# Tuning a nanobody against Brevundimonas chorismate mutase

The target is chorismate mutase from Brevundimonas: MEMERALLRSRIDVIDERIIWLLAARQRLTDAMAAFKTADAVRDDQRIAAVLSHMRSQADVLGLCPEAVERIWGLLMEVSAGRQERRLQAGGG

The starting nanobody, numbered sequentially along its chain, is: EVQLVESGGGLVQAGESLRLSCAASGSLSFILLMGWYRQPPGKQREGVAAIGLLGRLTYAESVKGRFAISKANAKNTVYLQMNSLRPEDTAVYYCKVRDGSKGYWGQGTQVTVSS

Modelled complex:
Amino acid sequence: MEMERALLRSRIDVIDERIIWLLAARQRLTDAMAAFKTADAVRDDQRIAAVLSHMRSQADVLGLCPEAVERIWGLLMEVSAGRQERRLQAGGG
Amino acid sequence: EVQLVESGGGLVQAGESLRLSCAASGSLSFILLMGWYRQPPGKQREGVAAIGLLGRLTYAESVKGRFAISKANAKNTVYLQMNSLRPEDTAVYYCKVRDGSKGYWGQGTQVTVSS
């Protein structure tokens, strides 16, 4: 019982490590997208709404909490937007 | 449900200032953005200024240095200070709140800048 619990925790740790690597990979791509970003806040908001709606739908299909997934992607996109803004500003210095 | 009440629009001369405000009320759960959009005569609605979840400020290039967005968290109110107004700033200004995948709009307030 205690060994089985420890094995399950170890398997979860492996998955968490993979998730961190995927987040790093995602960040590299969203950083690269900064060169193509426009200043049109209307276009960005429409894309944000579409991504969140899609992620909620995927959460439902996969048996995840749609509200939780929505908050995770909301935070990820806000972090990415901030990094992109800083890269655009720092491109000159 | 979120309700947005805008105020502060009007008729002004070029070079003058206006301050718009928008009070948000109702069931707010996860606000990603509070901000301002505008629709000039005969044109599509365009983004003006926004405050993101982590406090990041965003401005349209045409208003940078002239407009300033701020909010009063205790009042759930967002403001747009519009300085050095130009005739091309003439538009209906809309408050917007994004609460997760749901977007809410105010009814709009007219800003008219005469030369």

Every structure and outcome here is a computed prediction, not a laboratory measurement.

## Trial 1: S29H+G100R

For S29H+G100R, the predicted verdict is detrimental. The binder's S29 only grazes target R71, and its G100 sits lightly against target L52 and E70. With both enlarged, the nanobody cannot be placed reliably, so no contacts explain the loss. We keep the starting design.

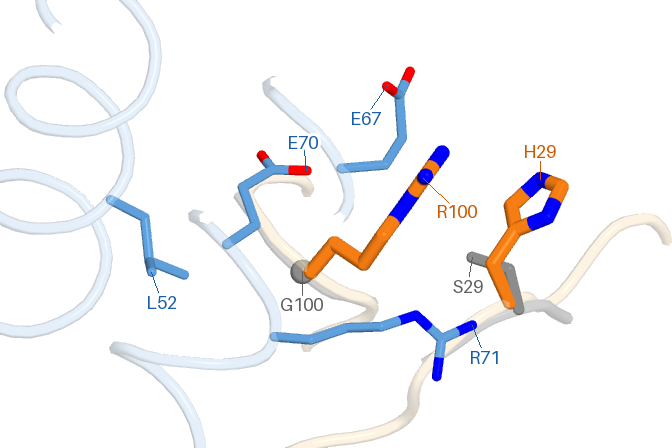
S29H+G100R near target L52, E67, E70 and R71, with old side chains gray, new ones orange and target residues blue. These views use one predicted model apiece and draw its polar contacts as dashes; the discussion ignores those that don't recur across predictions.

## Trial 2: L33Y

L33Y should come out far ahead of the starting design. In CDR1, leucine hardly reaches target D45, whereas tyrosine hydrogen-bonds to it and lies against target R43. A longer ring with a polar tip probably suits this charged patch better. We carry Y33 forward.

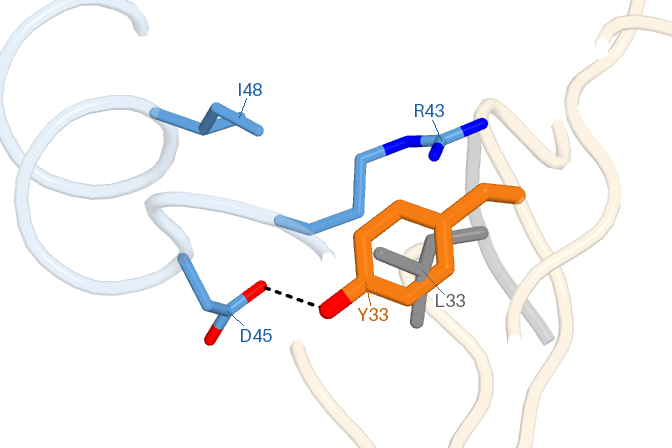
L33Y beside target R43, D45 and I48.

## Trial 3: G52M+L53R

If we introduce G52M+L53R, we expect roughly steady binding. Both CDR2 positions engage target E78 more closely, M52 by packing and R53 through a backbone hydrogen bond. However, binder Y33 and A50 lose their packing against target R43, which may cancel the benefit. Neither substitution stays.

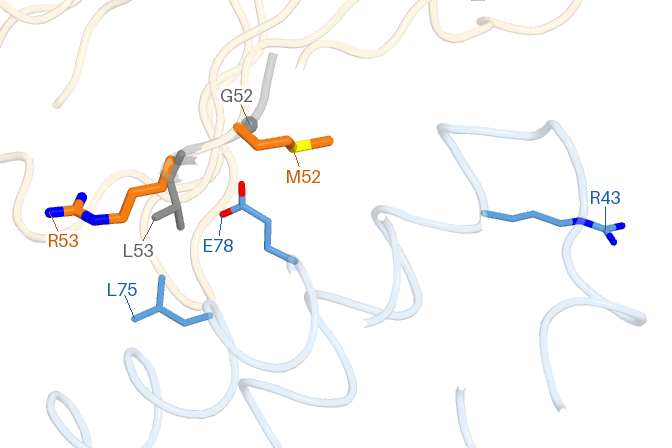
G52M+L53R beside target R43, L75 and E78.

## Trial 4: F30I+Y33H

If I had to sum up the prediction for F30I+Y33H, it would be much worse. Isoleucine still rests on target R71, and histidine keeps tyrosine's contacts with target R43 and D45. The contacts therefore don't explain the drop, and we cannot assign it to either substitution.

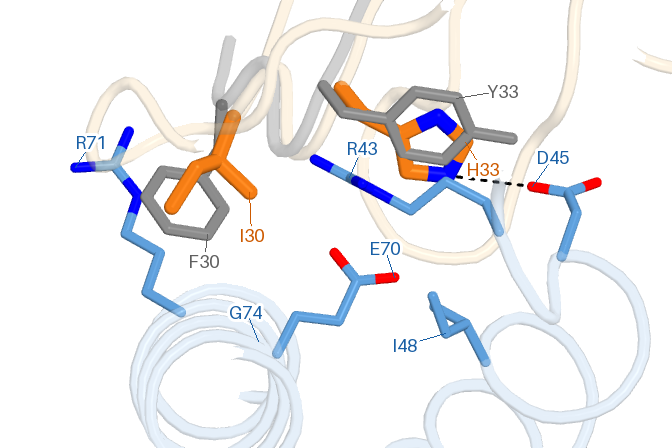
F30I+Y33H among target R43, D45, R71 and their neighbors.

## Trial 5: L53V

The L53V variant gains predicted affinity. Valine, like leucine, only brushes target L75 and E78, but binder F30 now packs against target L75, and binder S29 adds a hydrogen bond to target R71. The shorter side chain may act indirectly, letting CDR1 settle. V53 joins Y33 in the best design so far.

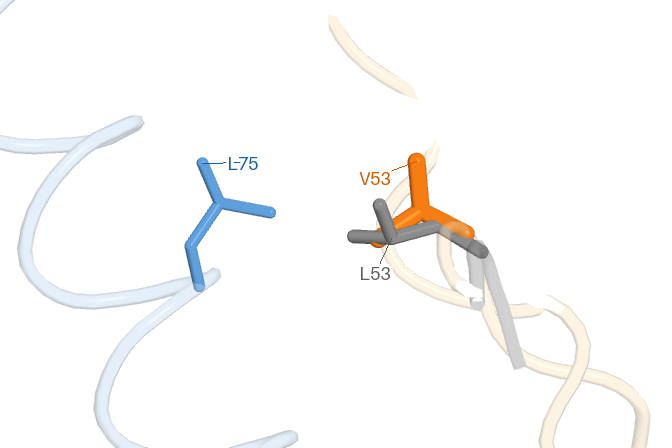
L53V beside target L75.

## Trial 6: L32H

Variant L32H is modelled as about equivalent to the best design so far. Histidine keeps leucine's contact with target G74, hydrogen-bonds to its backbone and reaches target I48. The cost of burying a polar ring may offset these additions. We keep L32.

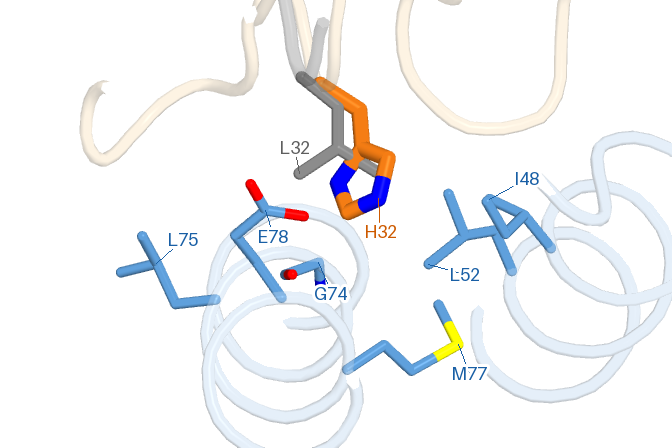
L32H among target I48, G74 and nearby residues.

## Trial 7: Y33L+R98Q

The computed verdict on Y33L+R98Q is strongly detrimental. The pair removes both Y33's hydrogen bond and R98's salt bridge to target D45, and no dependable binding arrangement emerges. Losing two partners of that carboxylate is a plausible cause, though their shares cannot be separated here.

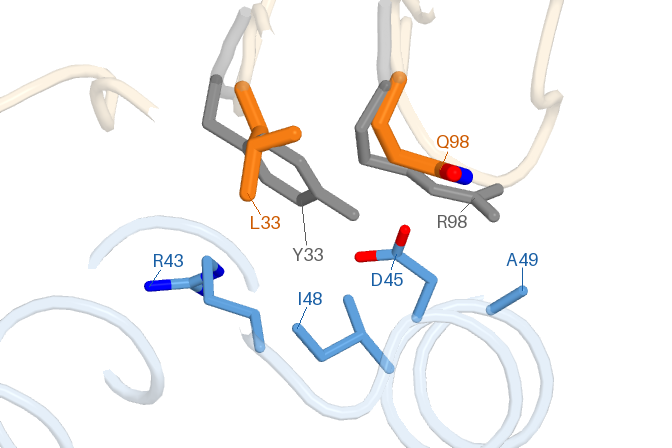
Y33L+R98Q near target R43, D45, I48 and A49.

## Trial 8: T58D

T58D is expected to fall behind the best design so far. In CDR2, threonine nestles against target V42 and hydrogen-bonds to both its backbone and target R43. Aspartate trades all this for a salt bridge to R43, apparently a poor exchange for a close fit to the loop.

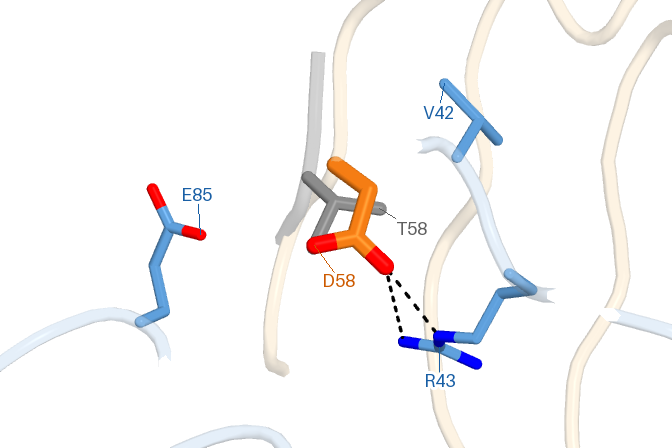
T58D beside target V42, R43 and E85.

## Trial 9: R98L

With R98L, we expect much looser binding. This CDR3 arginine pairs with target D45 while lying along target I48 and A49. Leucine retains only the I48 contact, suggesting that hydrophobic packing alone is insufficient. A new hydrogen bond from binder Y37 to target D45 does not rescue it.

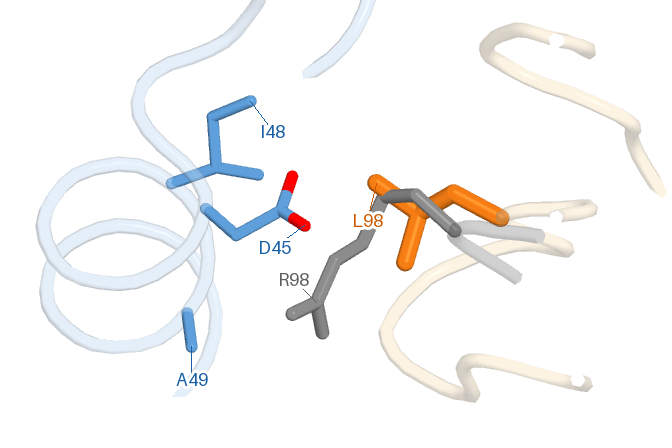
R98L beside target D45, I48 and A49.

## Trial 10: T58E

Put briefly, T58E is predicted to be far worse. Glutamate keeps the packing against target V42 and engages target R43 through a salt bridge and a bond to its backbone. That looks attractive, but threonine's hydrogen bond to the V42 backbone is gone, as with aspartate. The contacts don't readily explain so large a loss.

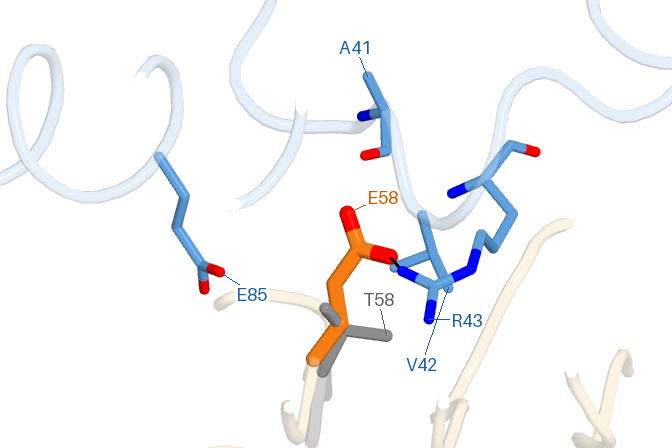
T58E beside target A41, V42, R43 and E85.

## Trial 11: I31V+G100I

The I31V+G100I variant roughly keeps its predicted affinity. Position 31 has no lasting target contact either way. I100 adds packing against target E67 and E70, which glycine hardly offers, but losses elsewhere, including binder S101's contact with target L52, may balance it. The pair is set aside.

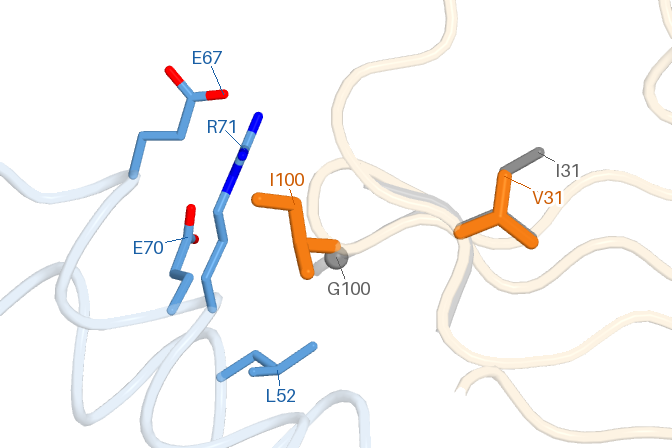
I31V+G100I with target L52, E67, E70 and R71.

## Trial 12: R98K

Variant R98K behaves as a compromised binder in the prediction. Lysine preserves the charge, yet loses the salt bridge and only skims target D45 and I48. Together with R98L, this suggests that the site needs the reach and shape of arginine's guanidinium group.

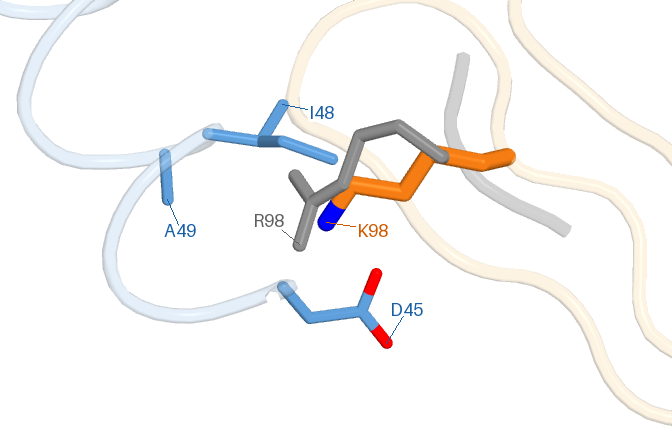
R98K beside target D45, I48 and A49.

## Trial 13: F30M+S101Q

For F30M+S101Q, the modelled effect is detrimental. Methionine preserves phenylalanine's contacts with target R71 and L75. Glutamine keeps the backbone hydrogen bond to target E70 but loses serine's side-chain bond, and shifts from target L52 to the target's R56. Either substitution could be responsible.

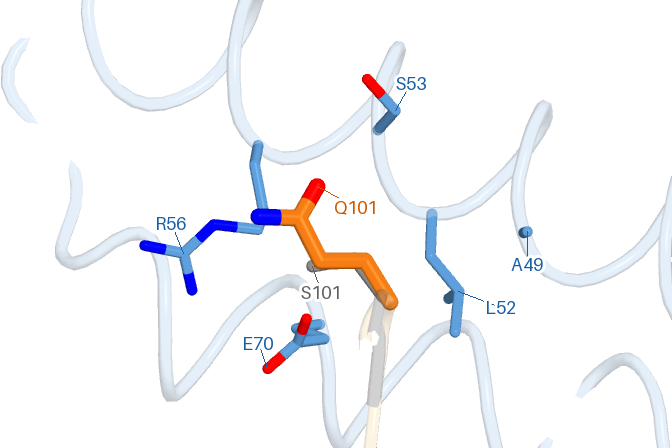
S101Q among target A49, L52, S53, R56 and E70.

## Trial 14: Y33R

Y33R should trail the best design so far. Arginine gives up tyrosine's hold on target R43 and D45 for a glancing contact with target E78. Although D45 offers an opposite charge, repulsion from R43 may keep the new side chain away.

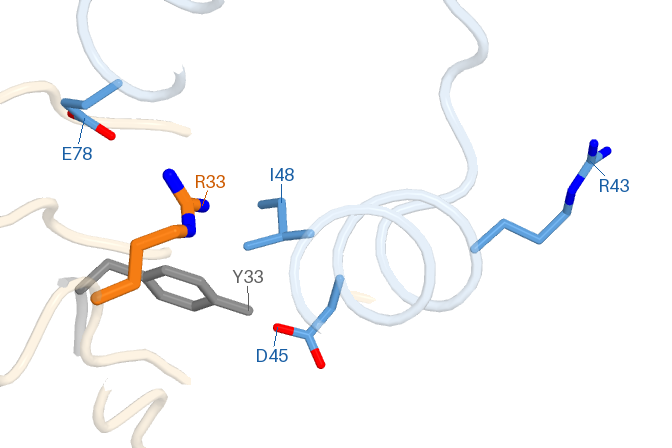
Y33R among target R43, D45, I48 and E78.

## Trial 15: L54Y

If we introduce L54Y, the prediction is looser binding. Leucine in CDR2 sits against L75 and E78 on a target helix, while tyrosine holds only L75. The larger, flat ring probably fits this surface less well.

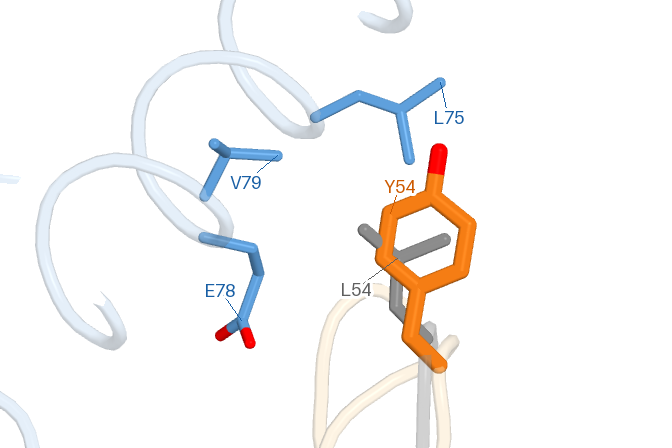
L54Y beside target L75, E78 and V79.

## Trial 16: T58V

My summary of T58V, as computed, is much worse. Valine has nearly threonine's shape but lacks its hydroxyl, and the hydrogen bonds and packing with target V42 and R43 disappear. Alongside the two acidic replacements, this points to a need for a small hydroxyl-bearing side chain.

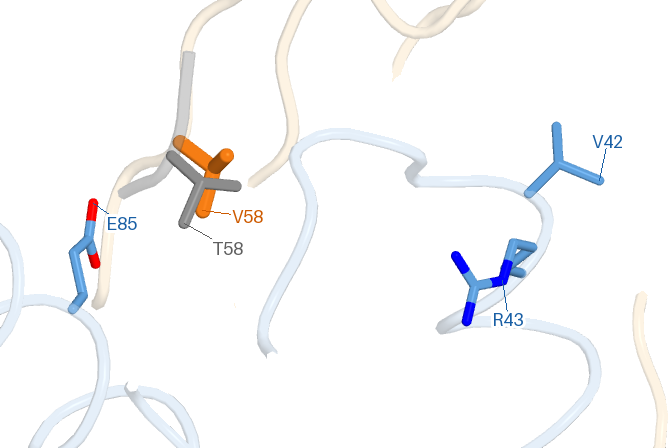
T58V beside target V42, R43 and E85.

## Trial 17: L54P

The L54P variant loses a great deal of predicted affinity. Leucine's packing against target L75 and E78 vanishes, and proline makes no stable contact of its own. Its constrained backbone may also distort CDR2.

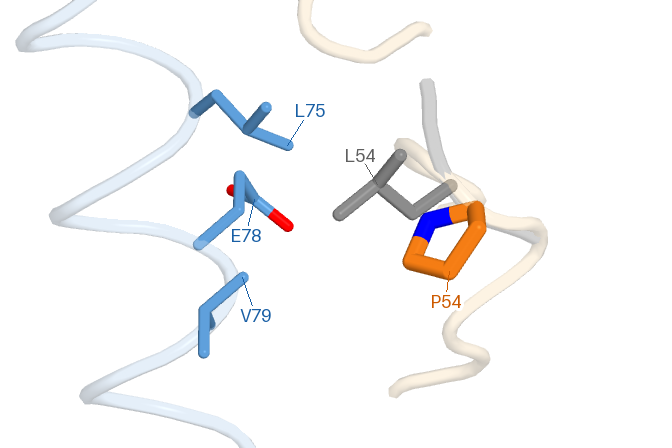
L54P beside target L75, E78 and V79.

## Trial 18: R56L+G100I

Variant R56L+G100I is modelled as an improved binder. The binder's R56 forms salt bridges with target E78 and E85 but sits close to the like charge of target R43. Leucine gives up those bridges, keeps the packing against target A81 and G82, and adds packing against R43 and E85, with a backbone hydrogen bond to R43. Binder I100 rests on target E70.

Relief of repulsion is a plausible explanation, since G100I changed little when paired with I31V, but neither substitution is tested alone. Both are carried forward.

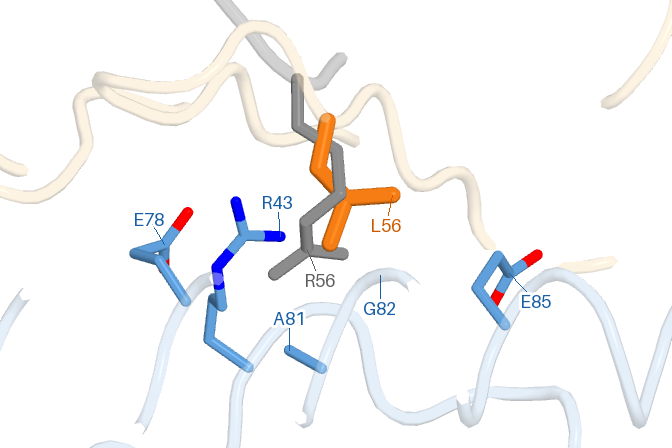
R56L among target R43, E78, A81, G82 and E85.

## The design with L33Y+L53V+R56L+G100I

The best design overall has a confidently modelled interface and is predicted to be far better than the start: EVQLVESGGGLVQAGESLRLSCAASGSLSFILYMGWYRQPPGKQREGVAAIGVLGLLTYAESVKGRFAISKANAKNTVYLQMNSLRPEDTAVYYCKVRDISKGYWGQGTQVTVSS

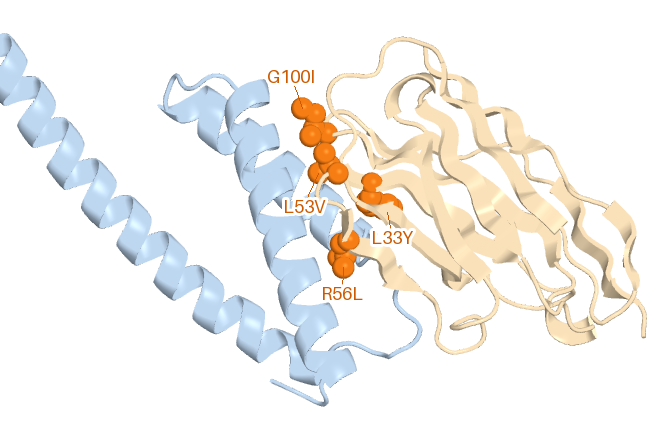
The whole final complex, with the target pale blue, the binder pale orange and side chains that differ from the start as orange spheres.

The predictions favor precise polar contacts with the target's V42, R43 and D45. On the binder, that means tyrosine at 33 to pack and hydrogen-bond, threonine at 58 to fit the loop, and arginine at 98 to join K96 in pairing with target D45.

Along the target helix from E67 to E85, they favor largely nonpolar packing: leucine at binder position 54, a compact valine at 53 and, as a pair, leucine at 56 and isoleucine at 100. Binder F30 also lies on this helix, though it is never changed alone.

They disfavor acids or valine at 58, lysine or leucine at 98, leucine or arginine at 33, and tyrosine or proline at 54. An added contact or salt bridge is no guarantee of better predicted binding, especially when it displaces a well-placed hydrogen bond.